Student: The target is ADP-ribose pyrophosphatase from Oceanospirillales: MKYCSECGNKVSYYTPEGDNRPRHNCHFCQIIHYSNPNIVAGCLPVYQKNKILLCKRAIEPRRGYWTLPAGYMENNESVEAAALRETREEANAEVNIISLYTLTSIVHASQVQMLFLAELPTPEFSSGIESLDVQLFSFEDIPWNQLAFQTIKNALTFYIEDYKAGKFPLHNVVLKAPPKQLIKP

The starting minibinder is: NQQEADLQELLERIEEFEEEALRNGGATQEESEEFEEEMYEFAKEKGLDLDFVYLLLMFVFMKVRR

Here is the predicted structure of the unmutated complex.
């Protein structure tokens, strides 16, 4: 941020008195601009426990790659409501949330991604505007080389392992840049 | 070391793209596609993990989409 969103004057980046972190400060309107991580909410929808619903991306990045339905949480909704809304928008699918399944802190992107394990009770789905295709995949048919993002690969890996174990715990993950190195602002 | 420097350069380029896009009222689809191609080539040249790079790009494109 170089300019104040309230008045358009330049901001200064420094630690204000009584604070412990640098912030973007506007001295003209005396506003301190805080920046917090965003929440991405979505679902891992499953049919009959052994088939996973995936959406083929219609938008960049990785247009044509497979992902799970997810997007930014909006104001005035719960995170579960956001996950259901994104699933309806991207896949035209009505799902029943079972539990929070993955909680991923993406440190370098200032994002938290929350994926809910969800039951698809009937195989009714179709492409939303942001999806080129929507399909159910058995474990053997998962297109691993065409999955869009690491968080998707992680979630599908967890599900297959948990399915074999018969238990579906919450996976709380910190995702850092490869190789494993802590990059702190 | 070199891997840390390359990751830092990636993050700086993404931040610059985001800041310029927000100043201009968002990025067009063509601008995002061009930047994605640039970051793909950068990541390939430096040996950075593509699945991680594309995750970072997803977040910035969601933020700046016009």
């Amino acid at each position: 941020m170089k300019y104040c969103s309230e008045c358009g004057n330049k901001v200064s980046y420094y630690t204000p008195e009584g604070d412990n972190r640098p912030r973007h400060n506007c001295h003209f309107c005396q506003i301190i601009h805080y920046s917090n991580p965003n929440i991405v909410a979505g679902c891992l929808p499953v049919y009959q426990k052994n088939k996973i619903l995936l959406c083929k991306r219609a938008i960049e990045p990785r247009r044509g790659y497979w992902t799970l339905p997810a997007g930014y949480m909006e104001n005035n909704e719960s995170v579960e409501a956001a996950a259901l809304r994104e699933t309806r928008e991207e896949a035209n699918a009505e799902v029943n949330i079972i539990s929070l399944y993955t909680l991923t802190s993406i440190v370098h992107a200032s994002q938290v991604q929350m994926l809910f394990l969800a039951e698809l009770p009937t195989p009714e789905f179709s492409s939303g505007i942001e999806s080129l295709d929507v399909q159910l995949f058995s474990f053997e048919d998962i297109p691993w080389n065409q999955l869009a993002f690491q968080t998707i690969k992680n979630a599908l890996t967890f599900y297959i392992e948990d399915y074999k174990a018969g238990k579906f715990p919450l996976h709380n993950v910190v995702l850092k840049a490869p190789p494993k190195q802590l990059i702190k602002p | 070391n070199q891997q840390e420097a390359d990751l830092q350069e990636l993050l700086e380029r993404i931040e610059e793209f985001e800041e310029e896009a927000l100043r201009n009222g968002g990025a067009t689809q063509e601008e995002s596609e061009e930047f994605e191609e640039e970051m793909y080539e950068f990541a390939k040249e430096k040996g950075l993990d593509l699945d991680f790079v594309y995750l970072l790009l997803m977040f910035v494109f969601m933020k700046v989409r016009r």

All structures and binding changes discussed here are computed predictions, not laboratory measurements.

Do the mutations E33D, F52L and F61K strengthen binding?

Tutor: No, predicted binding gets much weaker, with no reliable placement on the target. In the template, our best design so far, Glu33 lies by the target's Glu60, Phe52 against its His108 and Lys176 to Pro178, and Phe61 against its Glu60 and Pro61. Losing both aromatic rings may remove too much packing.

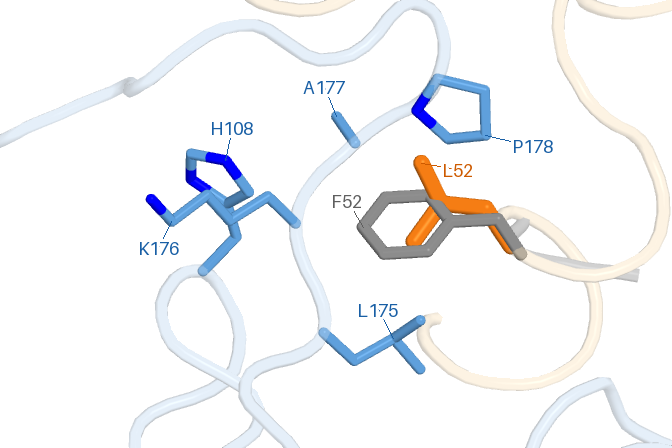
F52L, laid onto the template's pose near target His108 and Leu175 to Pro178, with the old side chain gray, the new orange and the target blue. The close-ups each come from a single predicted structure, whose polar contacts are dashed; a bond that most other predictions lack is treated as absent in the text.

Student: Can the variant with E33P, L55Y and L57Y out-bind the template?

Tutor: No, it is predicted to fall far short, without a convincing pose. The binder's Leu55 nestles against target Ile106, Phe149 and Thr151, and Leu57 against Pro61. Tyrosines may crowd those spots, and proline could disrupt the binder's second helix.

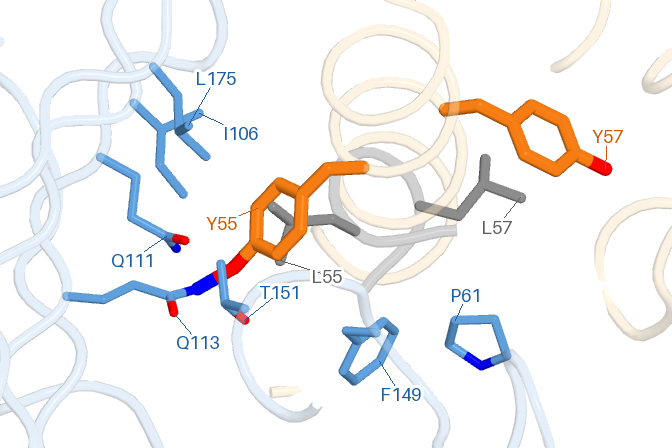
L55Y and L57Y among target Pro61, Ile106, Phe149 and Thr151.

Student: Should I expect E33Q with F52L to leave binding intact, or change it?

Tutor: Expect a change for the worse. Gln33 still touches the target's Glu60, but Leu52 keeps only His108, losing Lys176 to Pro178. The binder shifts, and its Asp51 loses salt bridges to target Arg62 and Lys153. I infer that the larger ring helps hold it in place.

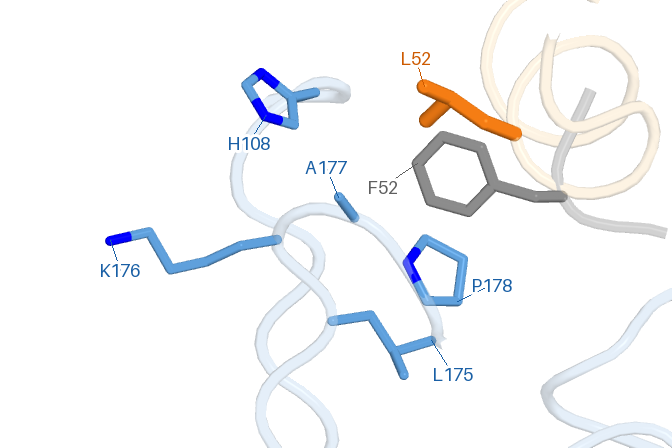
F52L beside target His108 and Leu175 to Pro178.

Student: Would D49N and L55E help or hurt the interaction?

Tutor: Hurt, badly, in the prediction, and no dependable pose emerges. Asp49, in a binder loop, had touched the target's Pro178. The likelier problem is Glu55, which brings a charge to the greasy surface around target Ile106 and Phe149.

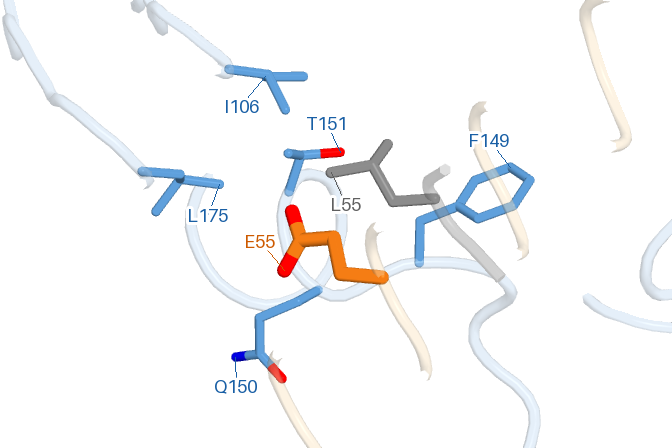
L55E near target Ile106, Phe149 and Thr151.

Student: With Y54D, M58Y and F61E, is binding tightened or loosened?

Tutor: Loosened, by the look of the model. Asp54 gains a salt bridge to the target's Arg62 but loses Pro61. Tyr58 adds contact with target Arg57, while Glu61 only grazes the Glu60 and Pro61 that phenylalanine covered. The gains apparently cannot repay the lost packing, and acid near Glu60 may be repelled.

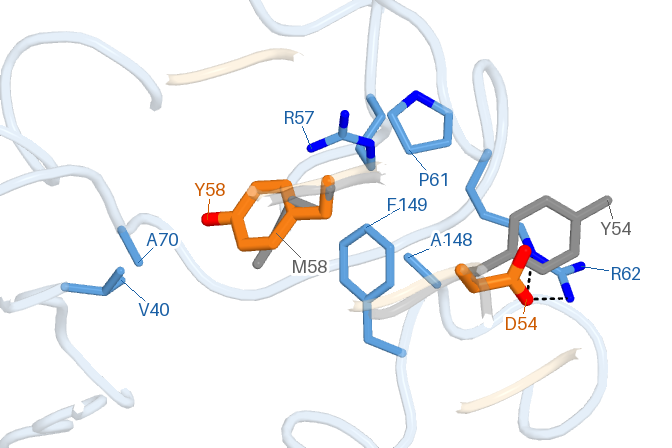
M58Y and Y54D with target Arg57, Pro61, Arg62 and Phe149.

Student: Do Q8N, L57A and F61Y strengthen binding?

Tutor: No, modelled binding is far weaker, and the binder's position becomes uncertain. Its Gln8 had no consistent target contact, but Leu57 and Phe61 both rested on the target's Pro61. Shrinking one and adding a hydroxyl to the other may spoil that nonpolar fit.

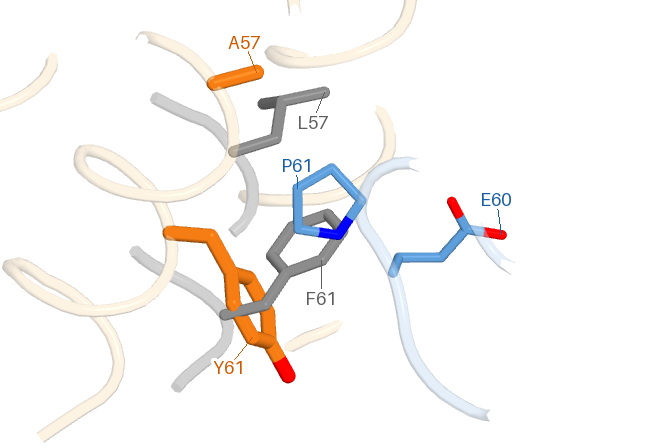
F61Y and L57A beside target Glu60 and Pro61.

Student: Can the E34A and M58W variant out-bind the template?

Tutor: Yes, it is predicted to, and it becomes the template. Trp58 keeps methionine's contacts with target Pro61 and Phe149 and also reaches Val40 and Ala70. The broad ring plausibly fills a hydrophobic hollow. Binder position 34 makes no lasting contact either way, though alanine could steady its helix.

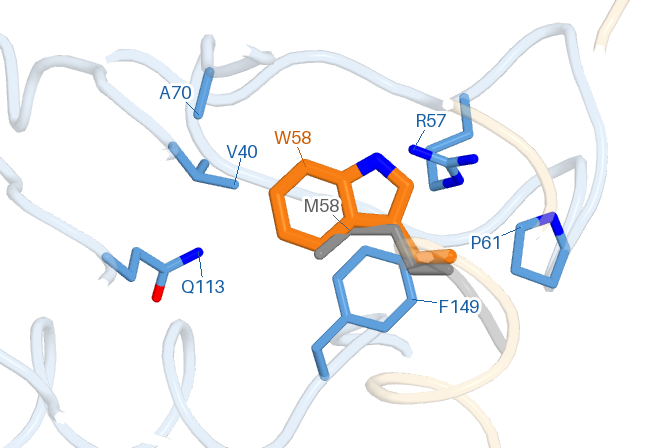
M58W among target Val40, Pro61, Ala70 and Phe149.

Student: Should I expect Q3H, E12D and E33R to leave binding intact, or change it?

Tutor: Expect a change for the better, so all three carry forward. Arg33 turns a clash of like charges with the target's Glu60 into a salt bridge, despite the target's Arg63 nearby. His3 keeps a hydrogen bond to the backbone of target Pro178 and adds contact with Lys180. Asp12 stays off the interface. Either gain could explain the result.

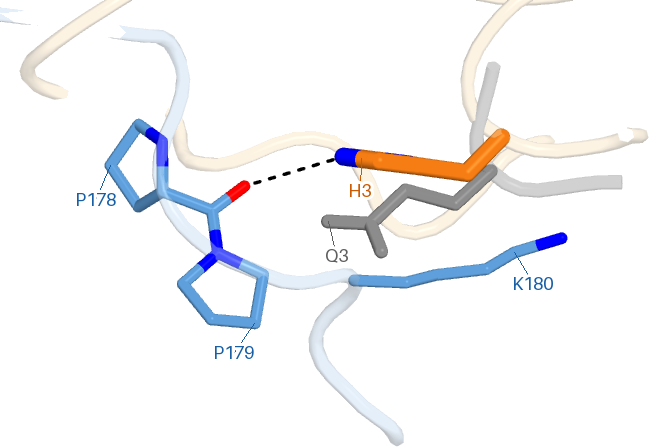
Q3H alongside target Pro178, Pro179 and Lys180.

Student: Would L11Y, M62K and K63V help or hurt?

Tutor: They are predicted to hurt a great deal. Tyr11 still meets the target's His108, and Lys62 and Val63 its Tyr72, but position 62 loses Gly71. The binder's first two helices also lose contacts with target Met1, Ile59 and Glu60. Lysine may suit methionine's spot poorly, but the contacts hardly explain so large a drop.

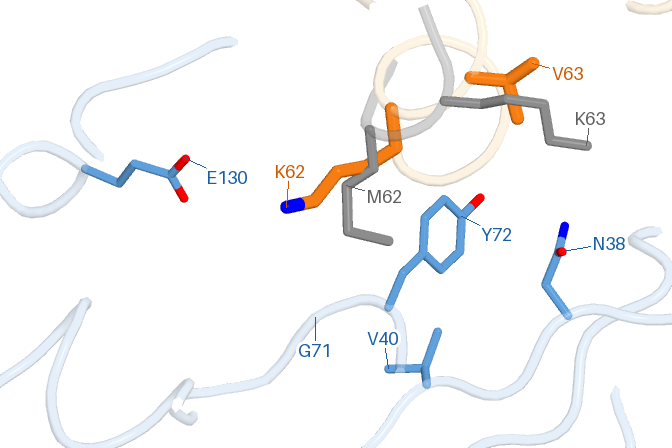
M62K and K63V near target Gly71 and Tyr72.

Student: With D51E and L55D, is binding tightened or loosened?

Tutor: Loosened, the prediction suggests. Glu51 keeps the salt bridges to target Arg62 and Lys153 but packs less. Asp55 hydrogen-bonds to the target's Gln150 and Thr151, yet abandons Ile106 and Phe149. As with glutamate there, burying a charge probably costs more than it returns.

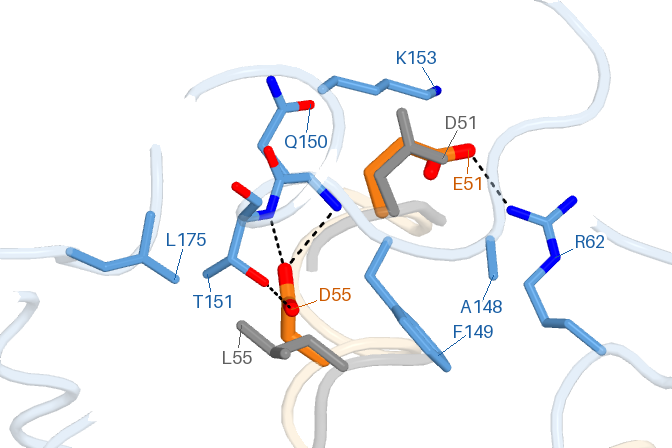
D51E and L55D with target Arg62, Phe149, Gln150, Thr151 and Lys153.

Student: Do H3Y, W58Y and M62L strengthen binding?

Tutor: No, computed binding gets weaker. Tyr3 adds a hydrogen bond to the backbone of target Ala177, and Leu62 keeps methionine's partners. Tyr58 hydrogen-bonds to the backbone of target Ala70 but no longer packs against it or Val40. That hollow seems to prefer tryptophan's bulk, though the other mutations may contribute.

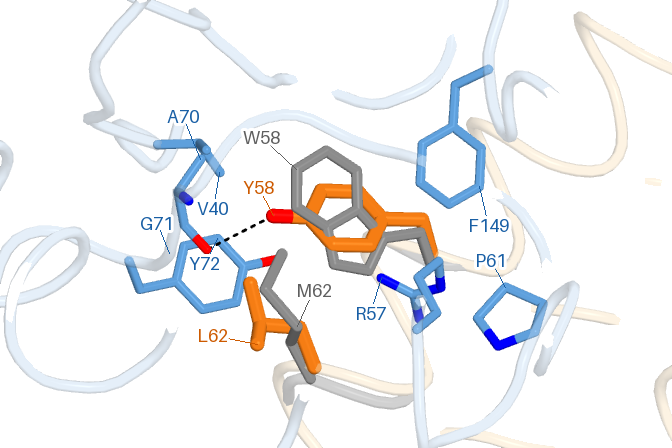
W58Y and M62L among target Val40, Pro61, Ala70, Gly71, Tyr72 and Phe149.

Student: Can the L48R and R65L variant out-bind the template?

Tutor: No, it falls far short in the prediction. Arg48 gains a hydrogen bond to the backbone of target Pro178, but Leu65 gives up a salt bridge to Glu130, and the binder's Gln29 and Arg33 lose contacts with target Glu60. Leu48, which had no regular target contact, may also have supported the binder's fold.

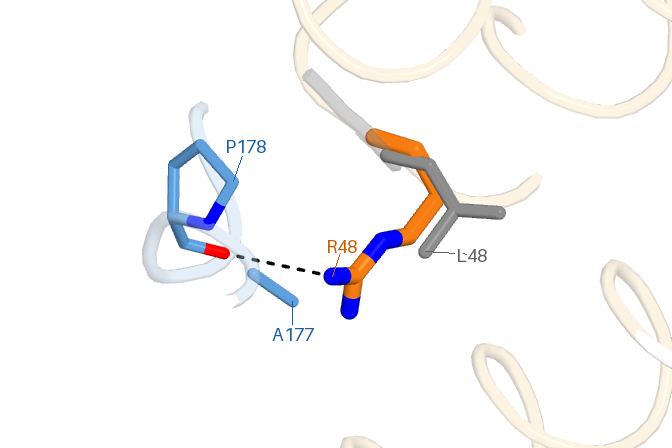
L48R beside target Ala177 and Pro178.

Student: Should I expect R33I, Y54F and L57I to leave binding intact, or change it?

Tutor: Expect a change for the better, making this the template. Ile33 touches the target's Glu60 without the salt bridge, but also without the repulsion from its Arg63. Phe54 and Ile57 keep their predecessors' partners: target Arg62 and Phe149, and Pro61, respectively. The binder's Asp51 gains a backbone hydrogen bond to target Gln150. A subtly better fit is plausible, but the contacts single out no cause.

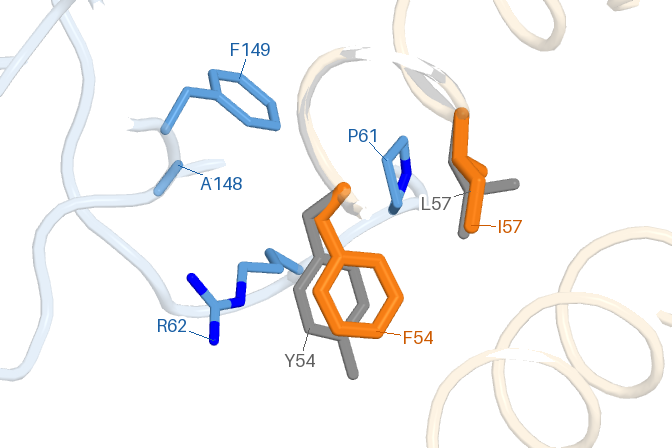
Y54F and L57I against target Pro61, Arg62 and Phe149.

Student: Would H3D, L11V and F54V help or hurt?

Tutor: Hurt, and greatly, by the model's account. Asp3 trades a hydrogen bond to target Pro178 for a salt bridge to Lys180, and Val11 scarcely reaches His108. Val54 still touches target Arg62 and Phe149 and adds Pro61, but the binder's Glu36 and Asp51 lose hydrogen bonds to the target's backbone. The smaller side chains probably seat the binder less well.

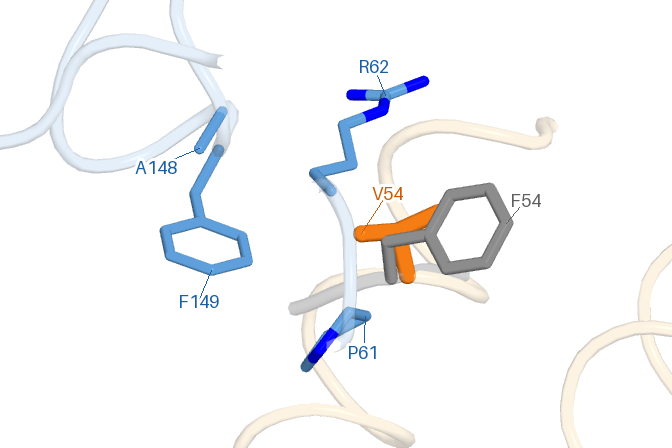
F54V near target Pro61, Arg62 and Phe149.

Student: With L7E, L11N and E36G, is binding tightened or loosened?

Tutor: Greatly loosened, it appears from the prediction, with no trustworthy pose. The binder's Leu7 and Leu11 had lain against target Ala177 and His108, and Glu36 had hydrogen-bonded to the backbone of target Arg62. Polar replacements probably undo that packing, while glycine removes the bonding side chain and may soften its helix.

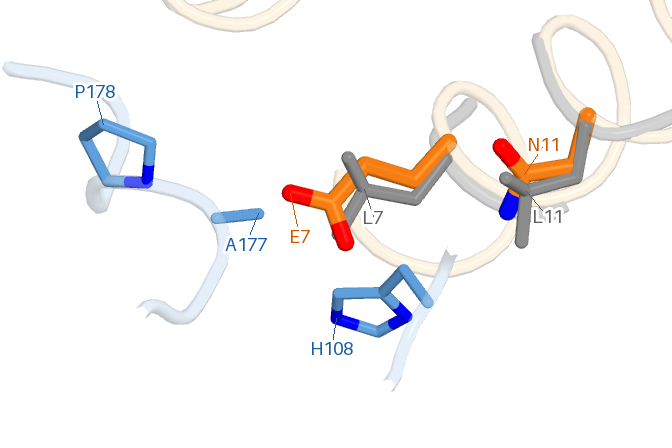
L7E and L11N, laid onto the template's pose near target His108, Ala177 and Pro178.

Student: Which design is best overall?

Tutor: The template carrying Q3H, E12D, E33I, E34A, Y54F, L57I and M58W. Its predicted binding is far better than the start's, and its interface is modelled with confidence: NQHEADLQELLDRIEEFEEEALRNGGATQEESIAFEEEMYEFAKEKGLDLDFVFLLIWFVFMKVRR

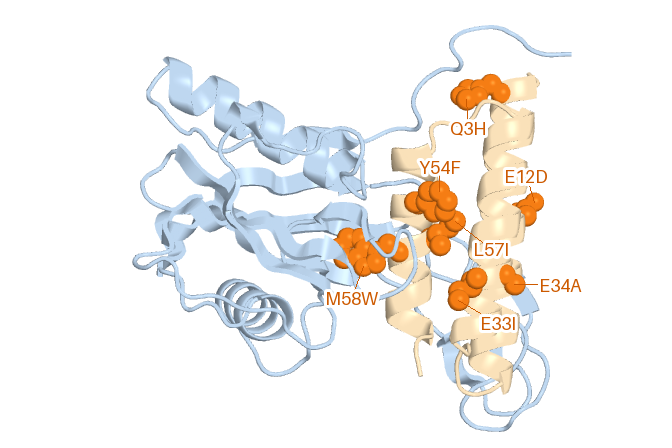
The final complex, with the target pale blue, the binder pale orange and side chains that differ from the start as orange spheres.

Student: What does this target want from a binder?

Tutor: Mutations always came in groups, so preferences at single positions are inferences. The predictions favor a hydrophobic third helix: tryptophan at 58 for the hollow by target Val40 and Ala70, leucine at 55 against Phe149, and isoleucine at 57 against Pro61. They favor phenylalanines at 52 by target His108, at 54 by Arg62 and at 61 by Pro61. The binder's Phe59, never varied, contacts target Val40 and Ile106, and its Met62 covers Tyr72.

Around that core, they favor leucines at 7 and 11, Asp51 paired with target Arg62 and Lys153, Arg65 paired with Glu130, and backbone hydrogen bonds from His3 and Glu36. Position 33, facing target Glu60, accepts arginine or isoleucine.

They argue against charges at 55 and 61, shrinking the aromatic side chains, and trading nonpolar packing for an extra hydrogen bond or salt bridge.